How does a small helical protein hold on to a surface where greasy side chains sit right beside charged ones? It has to cover the nonpolar atoms without stranding the charges, which give up water reluctantly. That is the problem at our largely helical site on a GntR family transcriptional regulator from Corynebacterium.

Here is the target: MEQLAASITASINIGILVPGVQLSEVALAQQYGVSRNTLREAFRLLARDGLVEHVPHRGVFVRTMTAHDLKDIYAYRRFVELGAITYAYSDAHRTLDCLRRMRVACDHGEAGMLAENWIDVGNANVDFHQAIVDFVGSAFLTRNARIALAQSRLAFLVHPNGNDVHSPFVKKNRYIVNLLATGEVAAAHDELSTYLDRAESINLKLVADGNEDSE

And here is the starting minibinder: METPEQKKEEAAIFEEFRELMSKAPEVIDIRDNGGSPEEYDKAFNDFLDKFDDILDKFKDLASR

Predicted structure:
């Protein structure tokens, strides 16, 4: 069940199941080799996590984010990520694990930029910010940040992103982790604050453009 | 990481990390008060090479 929901989430993240698309119970049940009832349970999990929605008499759809949704998500992200980054160096094991993951995410984002693979760039960015939250060592924060970051990503998946949208964030991620590498946590916090402001502004513009197309 | 040998290896990695971090102020001083951009780039990249070596050791230990 959770493995099926994770597989469908992966398909959304790599652009196979795009925001706004209807999820066919018959086709997906056949593709994954599961009963329709098992698939409906997976859809319930995805709906709980805000990735899909049930539309009465129409079926299940990959969720399309509104401006209100994004403002709410970025309010969450500001509180959690800005707080969590101050936990860098609070625990040696978590610090080394999270810093390693952040540097790997930067490598993947930079490689995605060079290959013009905007799907990979977006996935790398989610990994980077998840590692920030994980400095705290809270399973509750880890689980809920994963949901919020996945929803943030839905807005990017609606519109193809060019180099000019992604490049500042790929570079800023590297800068933030480099500040953390020398122990400059307060500076990293302030850079992340500016980062989140800019990310929200860009995502709101993307959603506004997408809403015009969907009408 | 539960074995005594693995715990000892982990502690050595953490001590190496703490020792490297004690040198971070020297790198920051070069950036803020010191020499040319080339001097900073070399000092920072040398620091990062050691930083990455520690992360690789940690990853290798965690994978066993």
């Amino acid at each position: 069940m959770e493995q099926l929901a994770a597989s469908i989430t992966a398909s959304i993240n790599i652009g196979i199941l795009v925001p706004g698309v209807q999820l066919s119970e018959v086709a997906l049940a056949q593709q994954y080799g599961v009963s329709r009832n098992t698939l409906r349970e997976a859809f319930r999990l995805l709906a709980r996590d805000g990735l899909v929605e049930h539309v009465p008499h129409r079926g299940v759809f990959v969720r399309t984010m509104t401006a209100h949704d994004l403002k709410d998500i970025y309010a969450y992200r500001r509180f959690v990520e800005l707080g969590a980054i101050t936990y860098a160096y609070s625990d040696a094991h978590r610090t080394l694990d999270c810093l390693r993951r952040m540097r790997v995410a930067c490598d993947h984002g930079e490689a995605g930029m060079l290959a013009e693979n905007w799907i990979d760039v977006g996935n790398a960015n989610v990994d980077f910010h998840q590692a920030i939250v994980d400095f705290v060592g809270s399973a509750f924060l880890t689980r809920n940040a994963r949901i919020a970051l996945a929803q943030s990503r839905l807005a990017f998946l609606v519109h193809p992103n060019g180099n000019d949208v992604h490049s500042p964030f790929v570079k800023k991620n590297r800068y933030i982790v480099n500040l953390l590498a020398t122990g400059e946590v307060a500076a990293a916090h302030d850079e992340l604050s500016t980062y989140l402001d800019r990310a929200e502004s860009i995502n709101l513009k993307l959603v506004a453009d997408g809403n015009e197309d969907s009408e | 990481m539960e074995t005594p040998e693995q715990k000892k290896e982990e502690a050595a990695i953490f001590e190496e990390f703490r020792e490297l971090m004690s040198k971070a102020p020297e790198v920051i001083d070069i950036r803020d008060n010191g020499g040319s951009p080339e001097e900073y780039d070399k000092a920072f990249n040398d620091f990062l090479d050691k930083f990455d070596d520690i992360l690789d050791k940690f990853k290798d230990l965690a994978s066993r």

Nothing here comes from experiment; every structure and every effect on binding is predicted.

The binder has 64 residues, so any higher residue number belongs to the target. Binder helix 1 runs past target A92, Y89, T182 and E184, while helix 2 faces L96, L99, R100 and R103. We compare each mutant with the incumbent, the best design so far.

## Mutant 1: F51L

We begin on helix 2, where F51 rests against target L99, R103 and A181. Leucine here brings a large predicted loss, and the mutant cannot be placed reliably on the target. Perhaps the shorter, branched side chain fails to reach across this patch. We keep the starting design.

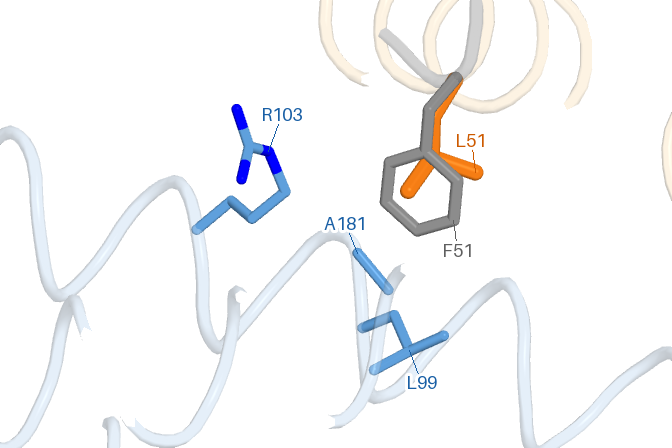
F51L is overlaid on the earlier pose, with the old side chain gray, the new one orange, and target L99, R103 and A181 blue. In every panel, a dashed line is a polar contact in that particular model; a bond that most other predictions lack is treated as absent in the text.

## Mutant 2: S63R

S63, at the end of helix 2, has no lasting contact with the target. With arginine, the binder is predicted to bind far more weakly, and no dependable pose emerges. The contacts do not explain this, and serine stays.

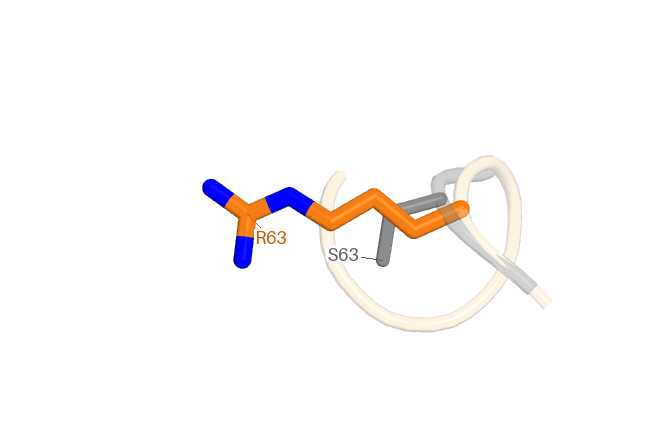
S63R is overlaid on the earlier pose, with no target residue near enough to draw.

## Mutant 3: L48M/A62Y

Now take two substitutions on helix 2. L48 only grazes target R103, N178 and A181, and A62 has no steady partner. Together they are expected to enhance affinity, and this mutant becomes the incumbent.

M48 settles against R103 and A181, and Y62 lies on H93. Binder F17, V27 and F44 pick up A92, T182 and A181 respectively, while F14 lets go of H93 and L96, and F17 of T95. Both new side chains plausibly help by reaching farther, but we cannot divide the credit.

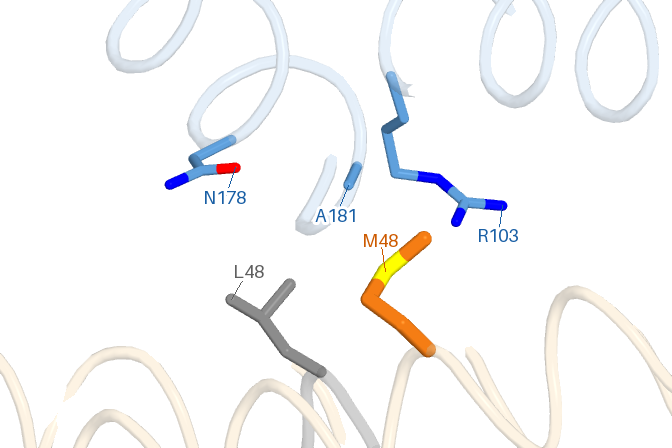
L48M is shown with target R103, N178 and A181.

## Mutant 4: L55F/F58L

Here a leucine and a phenylalanine trade places along helix 2. In the incumbent, L55 touches target L96, D97 and R100, and F58 touches A92, H93 and L96. Predicted binding is essentially unchanged, so the incumbent stands.

F55 keeps the same partners, but L58 retains only H93. The V27 contact with T182, the F51 contact with A181 and the salt bridge from K59 to D97 also go. The larger ring at 55 may offset these losses.

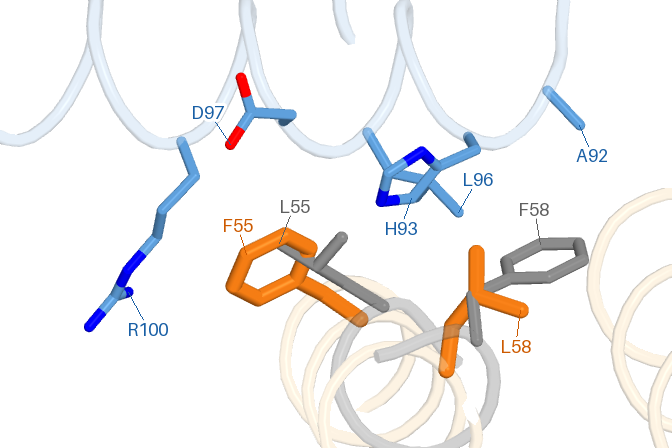
L55F/F58L is shown with target A92, H93, L96, D97 and R100.

## Mutant 5: F51L/D52M

F51 now sits against target L96, L99 and A181, and its neighbor D52 forms salt bridges with R100 and R103. Replacing both is predicted to destabilize the complex severely, leaving no trustworthy pose, and we keep neither change. F51L was already damaging alone in the starting design. Removing the charge that faces the arginines may add to the harm, though this pair cannot show it.

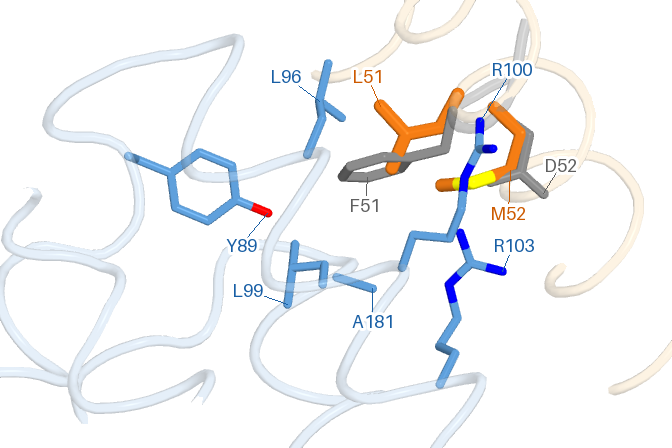
F51L/D52M is overlaid on the earlier pose beside target Y89, L96, L99, R100, R103 and A181.

## Mutant 6: A24L

Over on helix 1, the methyl group of A24 meets target T182. Leucine is expected to reduce affinity sharply, so alanine remains. We have no reliable complex to inspect, but the helix probably lies too close to the target for a larger side chain.

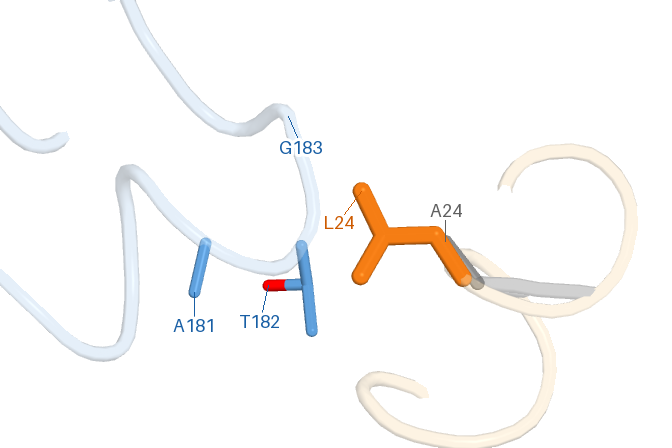
A24L is overlaid on the earlier pose beside target A181, T182 and G183.

## Mutant 7: D52L/L55Y

Back on helix 2, D52 pairs with target R100 and R103, and L55 lies against L96, D97 and R100. The result is a large predicted loss with no settled binding mode, and the incumbent stays. Leucine cannot balance the arginines, and tyrosine may push a hydroxyl into an awkward place. Ring size alone is a weaker explanation, since mutant 4 tolerates phenylalanine at 55.

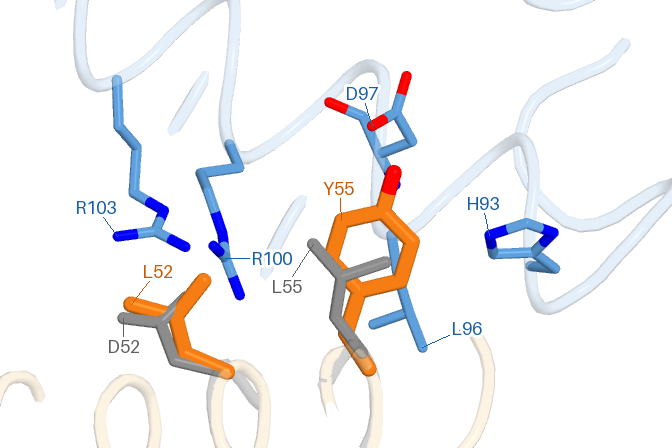
D52L/L55Y is overlaid on the earlier pose beside target H93, L96, D97, R100 and R103.

## Mutant 8: F44T

F44, early in helix 2, covers target N178, A181 and T182. With threonine, the binder is predicted to bind more tightly, and F44T joins L48M/A62Y in the incumbent.

T44 touches only N178, but binder Y40 now meets Y175 and N178, and D41 hydrogen bonds to N178. A reasonable inference is that a small, polar side chain suits the asparagine and lets this end of the helix draw closer.

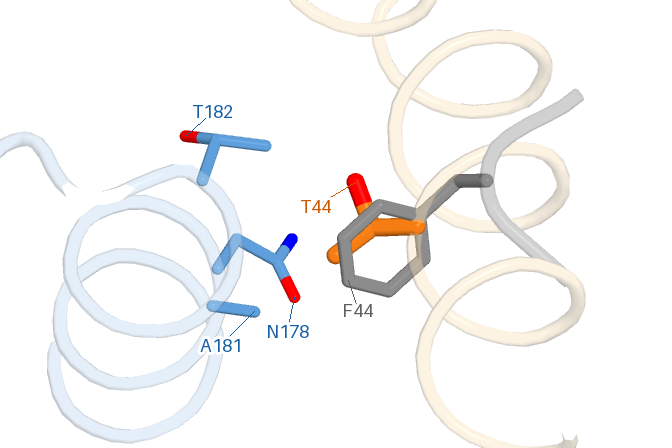
F44T is shown with target N178, A181 and T182.

## Mutant 9: D49Y

In this incumbent, D49 on helix 2 makes a salt bridge with target R103. Tyrosine gives a predicted loss and is not kept. The ring does lie against R103, and a backbone hydrogen bond with that arginine passes from binder N45 to M48. Apparently this packing does not repay the lost charge pairing.

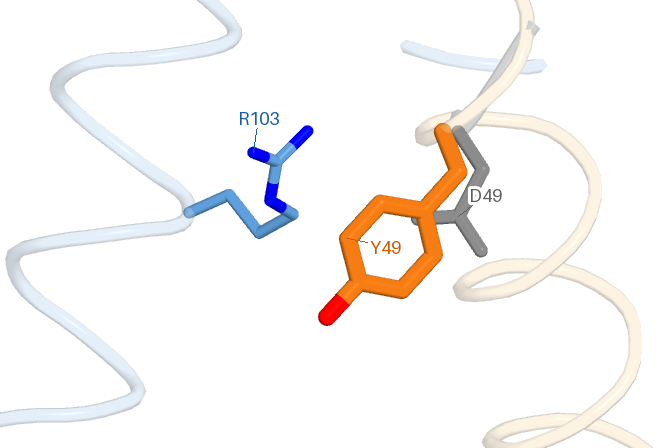
D49Y is shown with target R103.

## Mutant 10: M48N/Y62T

M48 contacts target L99, R103 and A181, and Y62 contacts H93. Making both shorter and more polar is predicted to destabilize the complex greatly, so the incumbent holds.

N48 merely brushes N178, and T62 scarcely reaches H93. The binder shifts, parting F17 from A92, V27 from T182 and Y40 from Y175. Lost packing is the likely cause, at either position or both.

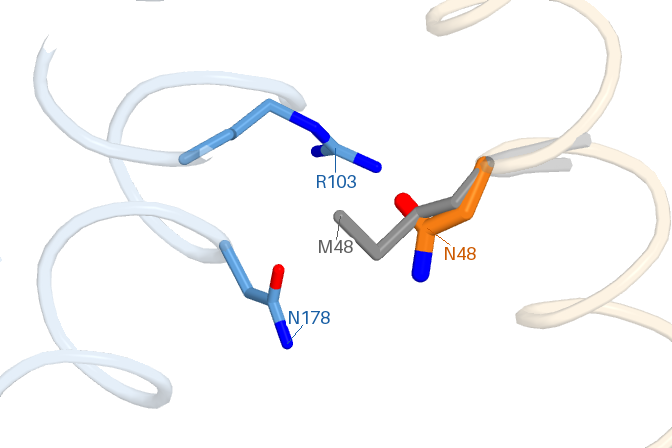
M48N is shown with target R103 and N178, with the old binder overlaid on the new pose.

## Mutant 11: L55M

This time L55, which lies on target L96, D97 and R100, changes alone. The methionine mutant is predicted to bind much more weakly, finds no convincing pose, and is set aside. Since leucine works here, as does phenylalanine alongside F58L, the position may prefer a broader, less flexible hydrophobic group.

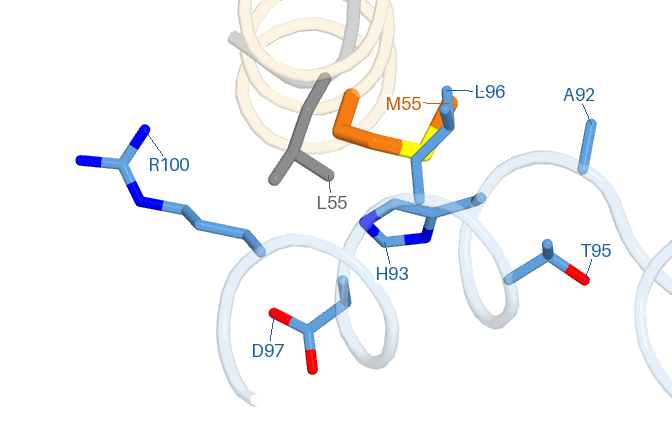
L55M is overlaid on the earlier pose beside target A92, H93, T95, L96, D97 and R100.

## Mutant 12: F51M

We return to F51 and its target partners L96, L99 and A181. Methionine yields a predicted gain and is carried into the incumbent.

M51 keeps those partners, and D52 adds a backbone hydrogen bond with R100, although Y40 leaves Y175 and D41 loses its hydrogen bond to N178. Unbranched methionine may supply the reach that leucine lacks while fitting more easily than a rigid ring.

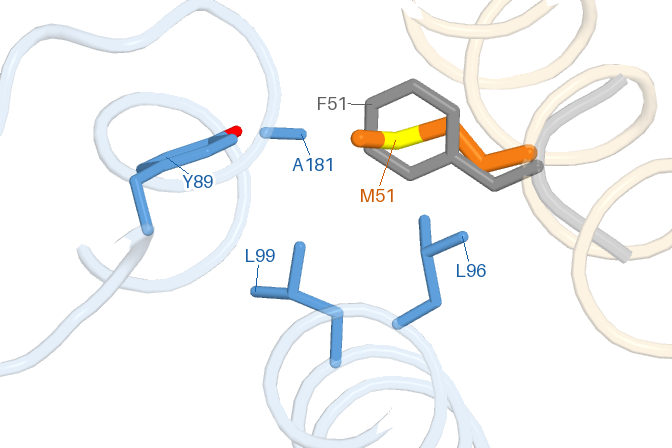
F51M is shown with target Y89, L96, L99 and A181.

## Mutant 13: M21Q

On helix 1, M21 spans target Y89 and T182. Glutamine leaves predicted affinity about where it was, and we retain methionine. Q21 makes only glancing contact with Y89, which suggests that the packing at this position contributes little.

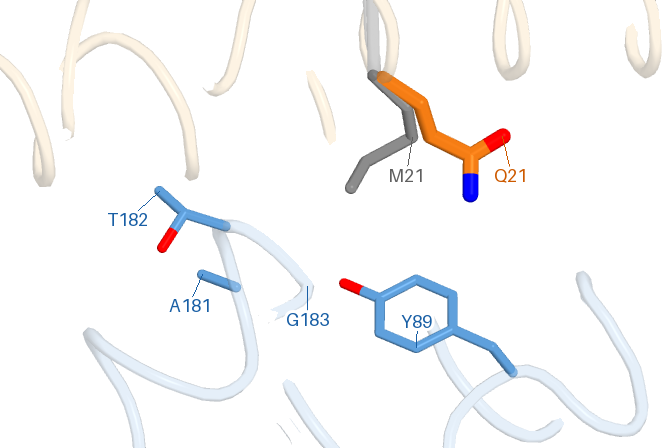
M21Q is shown with target Y89, A181, T182 and G183.

## Mutant 14: R31N

Farther along helix 1, R31 forms a salt bridge with E184 in a target loop. Asparagine is expected to reduce affinity drastically, and the binder's placement becomes uncertain. A short, neutral amide presumably offers neither the reach nor the charge to engage the glutamate. Arginine stays.

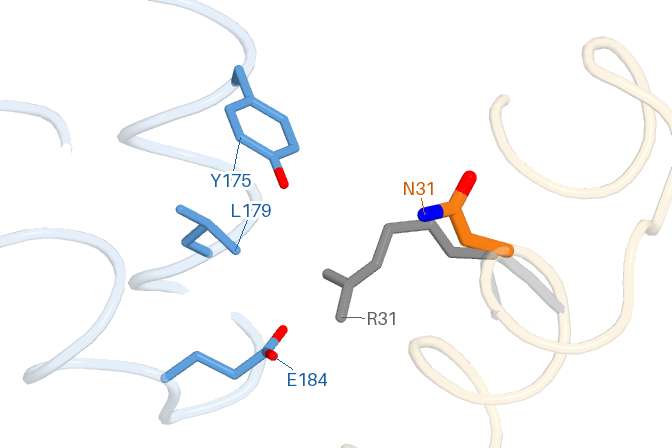
R31N is overlaid on the earlier pose beside target Y175, L179 and E184.

## Mutant 15: M48Q

M48, against target L99, R103 and A181, now becomes glutamine. A large predicted loss follows, without a credible pose, and the incumbent is unchanged. The two side chains are similar in length, so polarity is the likely trouble: an amide is costly to bury against leucine and alanine.

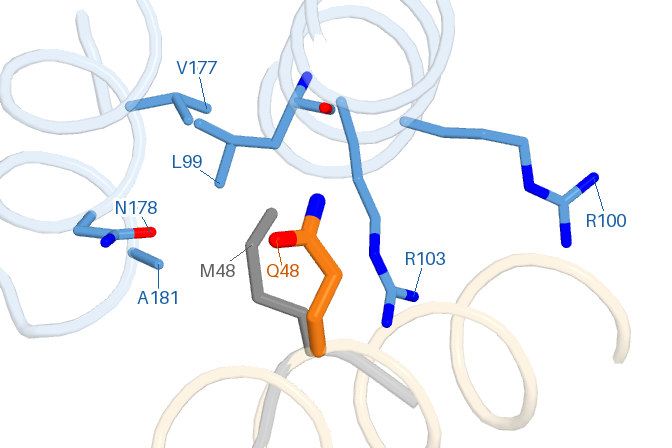
M48Q is overlaid on the earlier pose beside target L99, R100, R103, V177, N178 and A181.

## Mutant 16: A24F

Here A24, still facing target T182, receives an aromatic ring. The substitution is predicted to destabilize the complex badly and is dropped. No pose is dependable, but as with leucine, crowding is the natural reading.

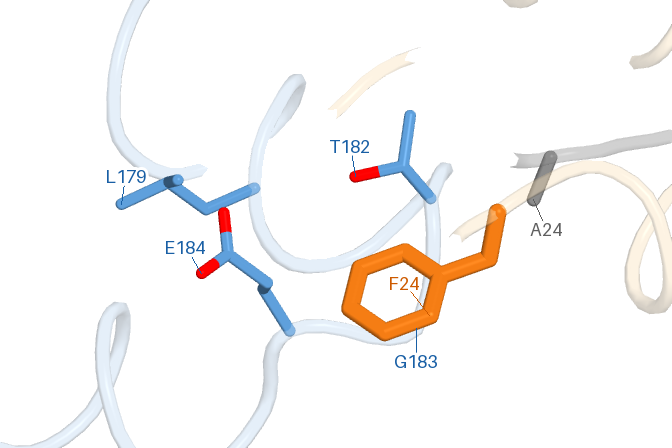
A24F is shown with target L179, T182, G183 and E184.

## What this target wants

The best design in the series is mutant 12, which carries F44T/L48M/F51M/A62Y. It is predicted to bind far more tightly than the start, with a confidently modelled interface.

Here is its sequence: METPEQKKEEAAIFEEFRELMSKAPEVIDIRDNGGSPEEYDKATNDFMDKMDDILDKFKDLYSR

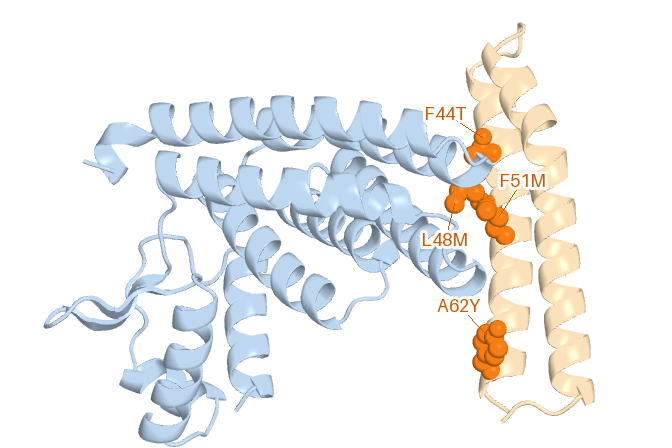
The final complex has the target in pale blue and the binder in pale orange, with the side chains of F44T/L48M/F51M/A62Y as orange spheres.

The predictions favor a hydrophobic stripe along binder helix 2, laid over target L96, L99 and A181, with methionines at 48 and 51 and leucine at 55. Binder F17, F58 and Y62 extend the cover toward target Y89, A92 and H93, though none is tested alone.

Around that stripe, they favor complementary charges: binder R31 for target E184, D49 for R103, and probably D52 for R100 and R103. They also favor small residues in particular places, with alanine at 24 against target T182 and threonine at 44 beside N178. Position 21 is more forgiving and accepts glutamine.

They argue against bulk at 24, amides at 48 and losing the charge at 31 or 49, and also, for unexplained reasons, against arginine at 63. Nor should we treat hydrophobic residues as interchangeable: predicted binding strongly prefers methionine to leucine at 51, and just one helical turn away, at 55, it prefers the reverse.